# Fitting a minibinder to a PTS EIIB domain

An exposed phenylalanine, a methionine and a loop isoleucine shared this site with two arginines, so a binder had to deal with nonpolar surface and positive charge side by side. The target was a PTS EIIB type-1 domain-containing protein from Actinomycetes, and the starting design was a 63-residue minibinder. All structures and outcomes here are a model's predictions, plausible but untested by experiment.

Target sequence: MPCDTATSRRRLVTQIAECEIDAGASSPEMKVTDMDKAAQILAGLGGADNIDDIEACITRLRVEVGDDALVDEQALTAAGAFGVMVQGSAVQVVVGPEADNLVDDIEDLMG

Starting binder: SIFIFPPELLAVFAAFVNEKFPEITPVGAYIDPDVNPDATIVIDKDGTKYEVDDNLDDYRRIN

A model of the two together, with the target as the first chain:
């Protein structure tokens, strides 16, 4: 019986969750905040109908929009963007390391 | 206008750049969309500037 804190291998909680719901395992979608961020960004880009293409690039989103007048930079900044750059129909939203996850979430929201 | 990376974003981006290009140790980064919207300008600790493509597949020294 290892009595070491090597439980380091996870404290053996070994399965405290013997069929009971434990807190660690029960957060499959504690990403509600992330989906709220994705929804706010989508809305700030003018909604799904305004997005012709979106992809992630390390720390920023690259978006091709149909109408750049629909892009609301203040909404994007409020959603957590570090910066927004608009050049014609090309929009870059600097979001940080979660760019890939945000694009995935935005694409899910667009259906 | 130029977007200068704040420290918290720079730390994350520098780690990506250094992992892909170990010879570069970024101490600053910015985007100048009037020069190249598809790249990030990275300042190495020795003062060398590199233009790093946004997909991190290539870079070029610019000073």
């Amino acid at each position: 019986m290892p009595c070491d804190t090597a439980t380091s291998r996870r404290r053996l909680v070994t399965q405290i969750a013997e069929c009971e719901i434990d807190a660690g395992a029960s957060s499959p979608e504690m990403k509600v905040t992330d989906m709220d961020k994705a929804a706010q960004i989508l809305a700030g880009l003018g909604g799904a109908d305004n997005i012709d293409d979106i992809e992630a690039c390390i720390t920023r989103l690259r978006v091709e929009v149909g109408d750049d007048a629909l892009v609301d930079e203040q909404a994007l900044t409020a959603a957590g963007a570090f910066g927004v750059m608009v050049q014609g129909s090309a929009v870059q939203v600097v979001v940080g390391p979660e760019a890939d996850n945000l694009v995935d979430d935005i694409e899910d929201l667009m259906g | 206008s130029i977007f200068i990376f704040p420290p918290e974003l720079l730390a994350v981006f520098a780690a990506f750049v250094n992992e892909k290009f170990p010879e570069i140790t970024p101490v600053g980064a910015y985007i100048d969309p009037d020069v190249n919207p598809d790249a990030t300008i990275v300042i190495d600790k020795d003062g060398t500037k590199y233009e790093v493509d946004d997909n991190l597949d290539d870079y070029r020294r610019i000073n």

Each mutant was built on, and compared with, the best design up to that point, called the parent.

## Asparagine 55 to alanine

Binder Asn55 sat in a loop, with no consistent target contact. Trimming it to alanine left predicted affinity about the same, and the parent was kept. Ala55 only grazed target Cys57, so the amide had probably contributed little in this design.

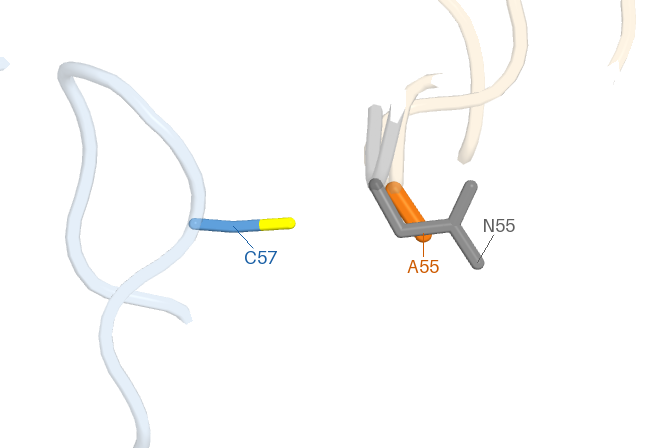
Asparagine 55 to alanine, with the old side chain in gray, the new one in orange and target Cys57 in blue. Only one of the repeated predictions is pictured each time, with dashes for its possible hydrogen bonds; a bond that most other predictions lack is treated as absent in the text.

## Leucine 56 to arginine

The neighboring Leu56, which rested against target Ile58, became arginine. The mutant was about as likely to bind, by the model, and was not carried forward. Arg56 found no lasting partner, and binder Asp54 lost its salt bridge to target Arg62, while the backbone of binder Pro37 gained a hydrogen bond to target Arg60. These changes may have roughly cancelled.

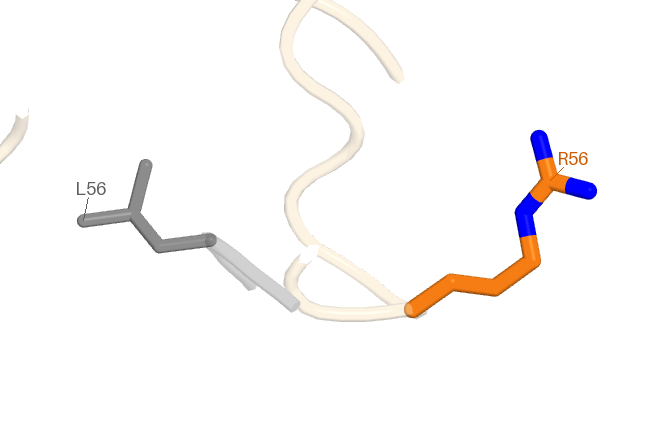
Leucine 56 to arginine, with the old binder superimposed on the new pose and no target residue near enough to draw.

## Phenylalanine 13 to tyrosine, phenylalanine 16 to methionine and glycine 28 to lysine

In the binder's first helix, Phe13 lay against target Ile58 and Thr59, and Phe16 against Ile58. Gly28, in the first strand, had no regular contact. The triple mutant was a better predicted binder and became the parent.

Met16 kept the Ile58 contact, Tyr13 only brushed that residue, and Lys28 stayed off the target. Binder Pro37 gained a backbone hydrogen bond to target Arg60. Flexible methionine may have fitted the branched isoleucine better, but no substitution could be credited alone.

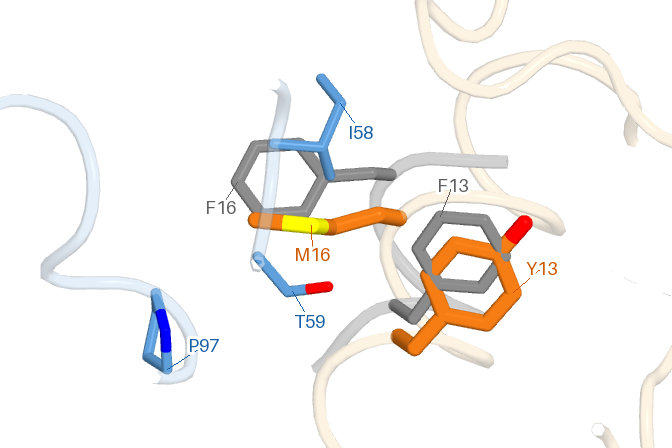
Phenylalanine 16 to methionine and phenylalanine 13 to tyrosine, with target Ile58, Thr59 and Pro97.

## Leucine 9 to valine and alanine 39 to phenylalanine

Binder Leu9, in the first helix, touched target Thr59 and Phe82, while Ala39, in the second strand, hydrogen-bonded through its backbone to target Arg60. With valine and phenylalanine in their places, predicted affinity fell sharply, and the parent stood. The model could not place this mutant reliably. Valine may have been too short or phenylalanine too bulky, but there were no dependable contacts to judge by.

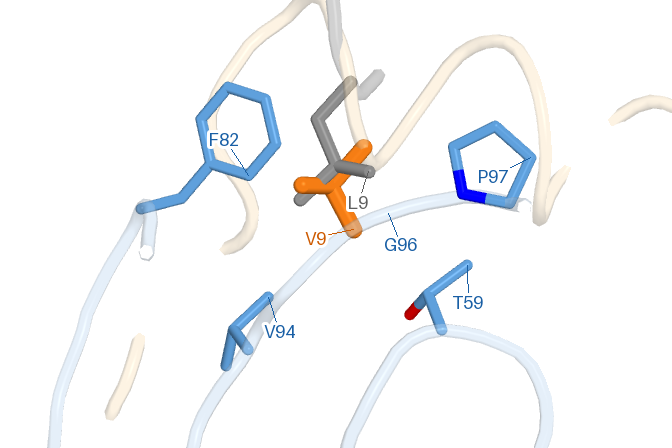
Leucine 9 to valine, with target Thr59, Phe82, Val94, Gly96 and Pro97.

## Aspartate 38 to glycine and aspartate 54 to glutamate

Both of these binder loop aspartates formed salt bridges with target Arg62, and Asp54 also touched target Cys57. Replacing them was expected to hurt, and the mutant was dropped.

Glu54 kept both interactions, but Gly38 gave up its salt bridge and merely skimmed target Arg60. Binder Ala39 lost its backbone bond to Arg60, though Tyr13 settled against target Ile58. Glycine may have loosened the approach to the second strand, although the longer acid could also have been responsible.

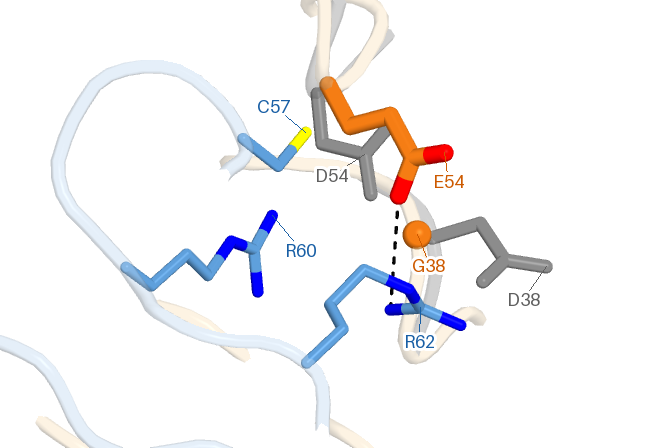
Aspartate 54 to glutamate and aspartate 38 to glycine, with target Cys57, Arg60 and Arg62.

## Aspartate 38 to leucine

Here binder Asp38, salt-bridged to target Arg62, was changed to leucine on its own. Predicted affinity increased, and the mutant became the parent. Leu38 made only glancing contact with Arg62, which hardly explained the gain. Possibly the salt bridge had not repaid the cost of stripping water from the carboxylate.

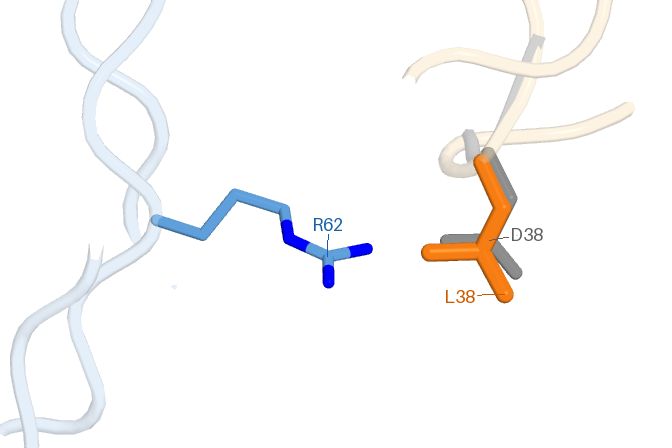
Aspartate 38 to leucine, beside target Arg62.

## Asparagine 55 to serine

Binder Asn55, now in light contact with target Cys57 and Ile58, was shortened to serine. This gave a poorer predicted binder, so the parent was retained. Ser55 made the same faint contacts, but binder Thr40 lost its hydrogen bond to target Arg60, suggesting an indirect cost.

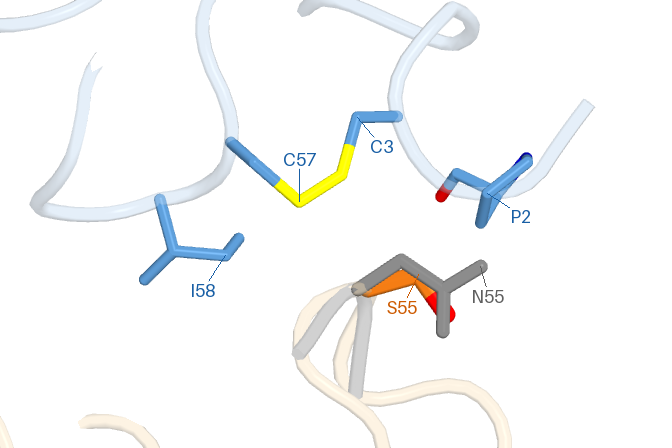
Asparagine 55 to serine, with target Pro2, Cys3, Cys57 and Ile58.

## Aspartate 34 to glutamate

Asp34, in a binder loop, hydrogen-bonded to target Gln87. Lengthening it to glutamate was expected to help, and the substitution was carried forward. Glu34 kept the charge but lost the hydrogen bond, scarcely reaching Gln87. The contacts did not account for the improvement.

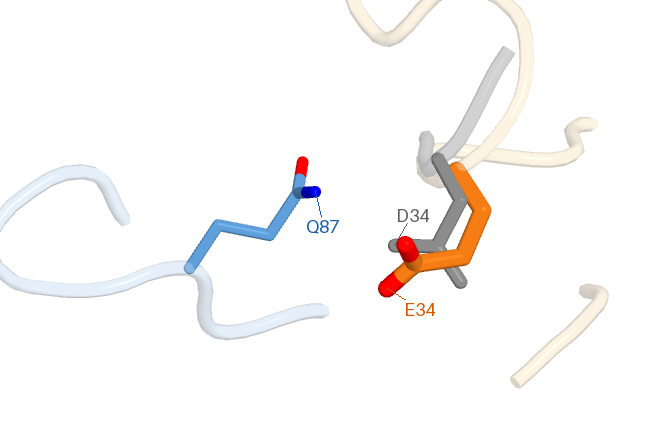
Aspartate 34 to glutamate, beside target Gln87.

## Threonine 40 to asparagine and asparagine 55 to serine

Thr40, in the binder's second strand, hydrogen-bonded to target Arg60, while Asn55 grazed target Cys57 and Ile58. The double mutant was more likely to bind, by the model, and took over as parent.

Asn40 still bonded to Arg60, and Ser55 brushed Ile58. Binder Phe5 and Tyr13 now met target Thr59 in place of Leu9, and Leu38 closed against target Arg62. Binder Pro33 lost its backbone bond to target Gln87, and Asp54 its salt bridge to Arg62. Since Ser55 alone had been unfavorable in an earlier parent, its effect may have depended on context, or Asn40 may have outweighed it. Asn40 was never tried alone.

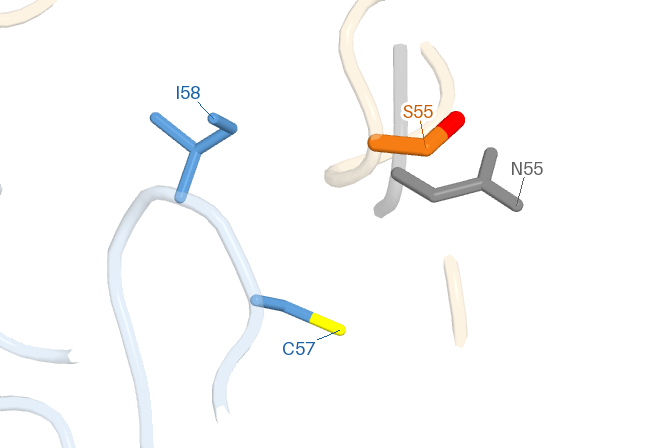
Asparagine 55 to serine, with target Cys57 and Ile58.

## Alanine 39 to valine and serine 55 to arginine

Binder Ala39 held target Arg60 through its backbone, and Ser55 lay at the edge of target Ile58. Substituting valine and arginine produced a far poorer predicted binder, which was set aside.

Val39 preserved the backbone bond. Arg55 contacted target Cys57 and formed a salt bridge with the target's Glu55, but also came close to the positive charge of target Arg62. Binder Asp54 regained its bridge to Arg62, while Leu38 lost its close fit there and Phe5 and Tyr13 came off target Thr59. Charge repulsion or the added bulk of valine may have shifted the interface.

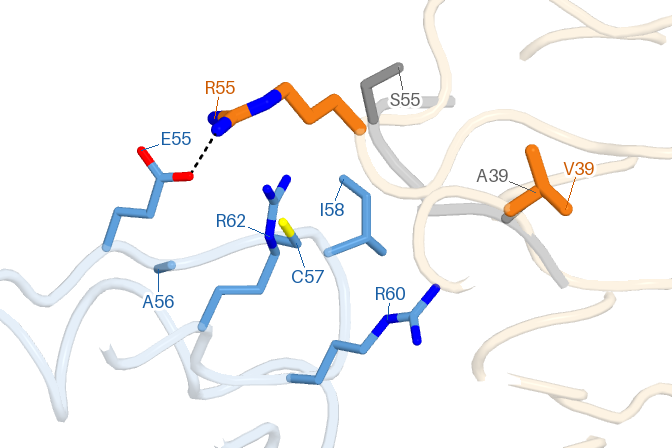
Serine 55 to arginine and alanine 39 to valine, with target Glu55, Ala56, Cys57, Ile58, Arg60 and Arg62.

## Phenylalanine 3 to leucine and tyrosine 13 to histidine

Phe3, in the binder's N-terminal loop, covered target Phe82, Gly83 and Val94, and Tyr13 leaned on target Thr59. With both replaced, predicted affinity decreased greatly, and the parent stayed.

Leu3 reached the same residues, but His13 had no stable contact. Binder Phe5, Leu38 and Asp54 lost their packing against target Thr59, Arg62 and Cys57, respectively. Binder Pro37 did meet target Gln87, and Asp54 bridged to Arg62. The smaller side chains probably buried less surface, though either could have caused the loss.

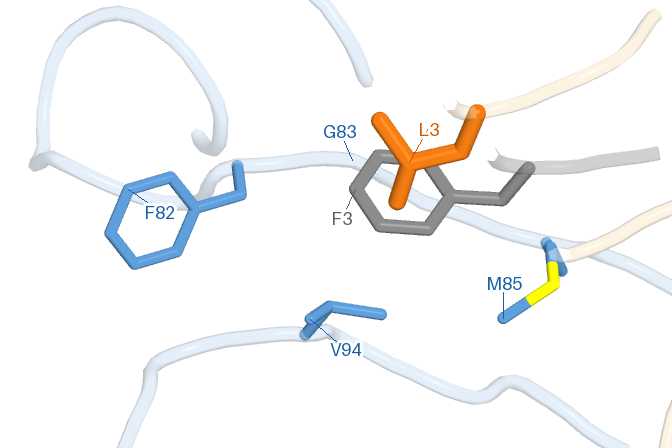
Phenylalanine 3 to leucine, with target Phe82, Gly83, Met85 and Val94.

## Alanine 39 to glutamate, aspartate 54 to glycine and serine 55 to glutamate

Binder Asp54 nestled against the target from Cys57 to Arg60. It hydrogen-bonded to the backbone of Ile58 and Thr59 and to the Thr59 side chain, and formed a salt bridge with Arg60. Binder Ala39 made its backbone bond to Arg60, and Ser55 grazed Ile58. The triple mutant was much less likely to bind, by the model, and was discarded.

Glu39 kept the backbone bond, but binder Gly54 and Glu55 only skimmed Cys57 and Ile58, and Phe5 left Thr59. Losing the aspartate's polar network was a plausible cause, though inseparable from the added glutamates.

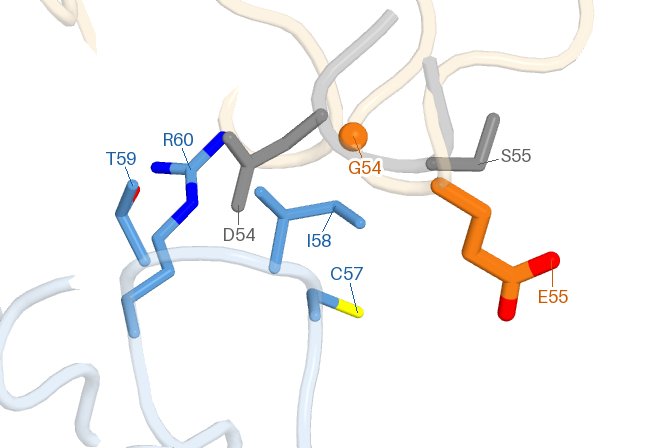
Aspartate 54 to glycine and serine 55 to glutamate, with target Cys57, Ile58, Thr59 and Arg60.

## Phenylalanine 3 to tyrosine and tyrosine 13 to leucine

Binder Phe3, over target Phe82, Gly83 and Val94, gained a hydroxyl, while Tyr13, on target Thr59, became leucine. The pair was expected to hurt badly and was not kept.

Tyr3 retained those contacts and added target Met85, but Leu13 only brushed target Ile58. Binder Pro6 came away from Phe82, and Asp54 lost hydrogen bonds to the main chain of Ile58 and Thr59. Either substitution may have tilted the binder enough to disturb that network.

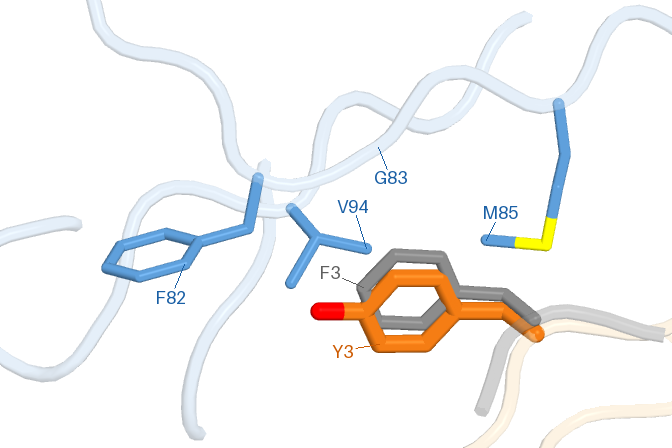
Phenylalanine 3 to tyrosine, with target Phe82, Gly83, Met85 and Val94.

## Phenylalanine 3 to glutamine and proline 33 to serine

Polar residues replaced binder Phe3, on the patch around target Phe82, and Pro33, a loop residue lying against target Met85 and Gln87. Predicted affinity decreased, and the parent remained.

Gln3 hydrogen-bonded to the Phe82 backbone and touched target Gly83 but no longer Val94, while the Ser33 backbone bonded to Gln87. The new hydrogen bonds apparently did not make up for the lost nonpolar contact.

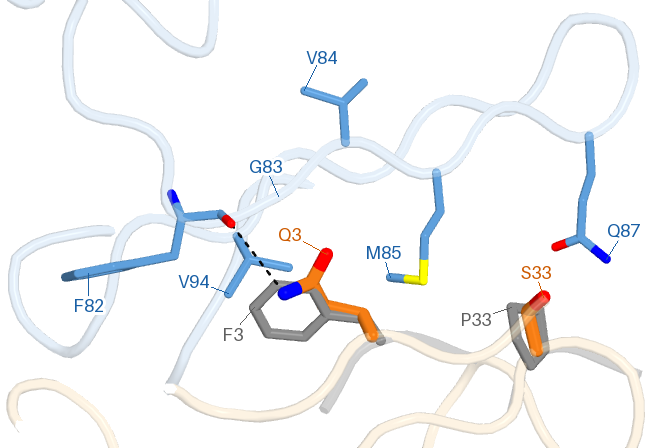
Phenylalanine 3 to glutamine and proline 33 to serine, with target Phe82, Gly83, Val84, Met85, Gln87 and Val94.

## Leucine 38 to aspartate

Binder Leu38, resting against target Arg62, was returned to aspartate. The revertant was a much poorer predicted binder, so leucine stayed. The salt bridge reappeared and binder Pro37 gained a backbone bond to Arg62, while Asp54 lost its packing against target Ile58. Tested in both directions, this position seemed to prefer nonpolar contact with the arginine over charge pairing.

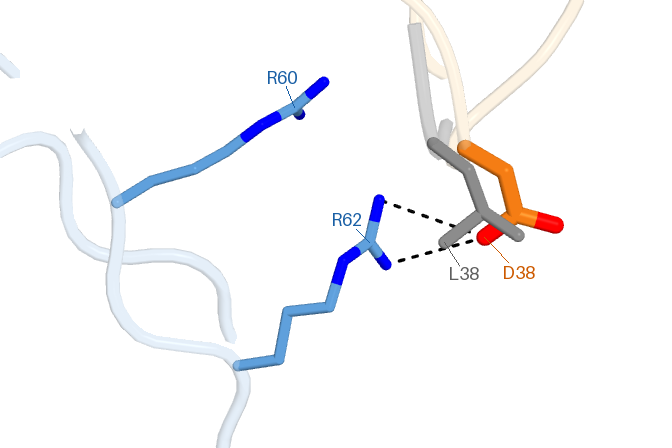
Leucine 38 to aspartate, with target Arg60 and Arg62.

## Leucine 38 to methionine

The same leucine against target Arg62 was exchanged for methionine. Predicted affinity was essentially unchanged, and the parent was kept. Met38 lay against Arg62 as leucine had, suggesting that a nonpolar side chain of about this size was enough.

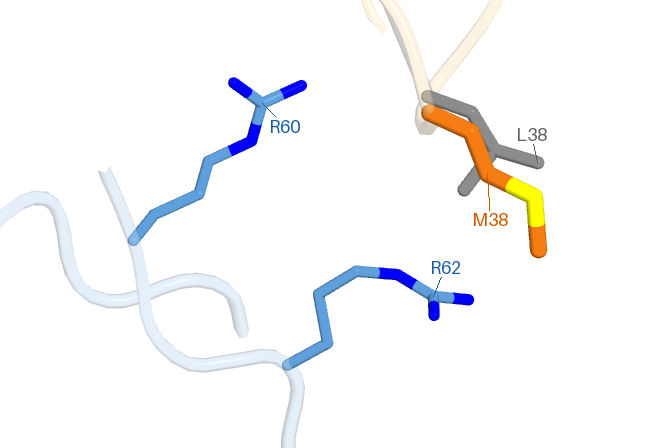
Leucine 38 to methionine, with target Arg60 and Arg62.

## Valine 12 to tryptophan, asparagine 40 to arginine and aspartate 54 to serine

Val12, in the binder's first helix, touched target Pro97. Binder Asn40 hydrogen-bonded to target Arg60, and Asp54 engaged the stretch from Cys57 to Arg60. The mutant was far less likely to bind, by the model, and was rejected. No trustworthy arrangement of the complex emerged, so the causes were conjectural: tryptophan may have crowded Pro97, arginine may have repelled Arg60, and serine could not supply a salt bridge.

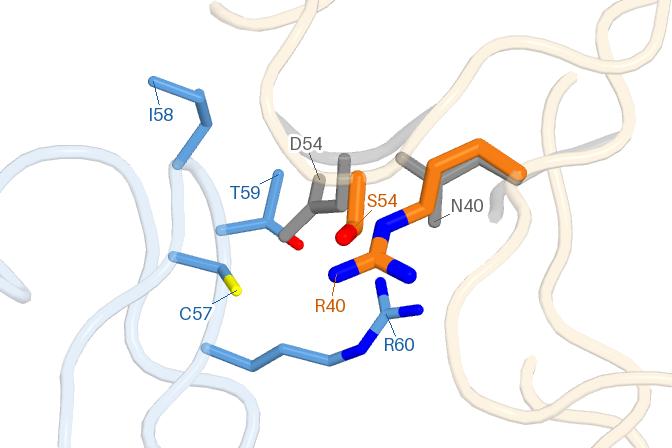
Aspartate 54 to serine and asparagine 40 to arginine, with the mutant superimposed on the parent's pose beside target Cys57, Ile58, Thr59 and Arg60.

## The final design and what the target wants

The best design was the parent that arose from threonine 40 to asparagine with asparagine 55 to serine. It also carried Tyr13, Met16, Lys28, Glu34 and Leu38. It was a far better predicted binder than the start, with a confidently modelled interface.

Final binder: SIFIFPPELLAVYAAMVNEKFPEITPVKAYIDPEVNPLANIVIDKDGTKYEVDDSLDDYRRIN

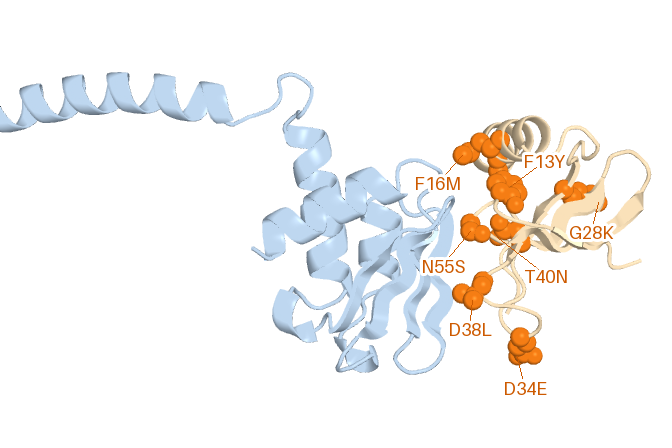
The whole final complex, with the target in pale blue, the binder in pale orange and the side chains that differ from the start as orange spheres.

The predictions favored broad nonpolar coverage. Binder Phe3, Pro6 and Leu9 gathered around target Phe82, while binder Ile31 and Pro33 covered target Met85. Binder Phe5 and Tyr13 met target Thr59, and binder Val12 and Met16 met target Pro97, with Met16 also on target Ile58. Every mutant that replaced Phe3, Leu9, Val12, Tyr13 or Pro33 fared worse, though always alongside other substitutions.

The two target arginines called for different treatment. At Arg60 the model favored polar partners: the backbone of binder Pro37 and Ala39, a neutral hydrogen-bonding side chain at 40, and Asp54, which also gripped the adjoining target loop. At Arg62 it favored leucine or methionine at binder position 38 over aspartate, the most cleanly isolated preference in the run.

On the weaker evidence of combined substitutions, the predictions argued against replacing binder Asp54, enlarging Ala39, or putting arginine at 40 or 55 near the target's own arginines. An added salt bridge or hydrogen bond was not, by itself, a sign of higher predicted affinity.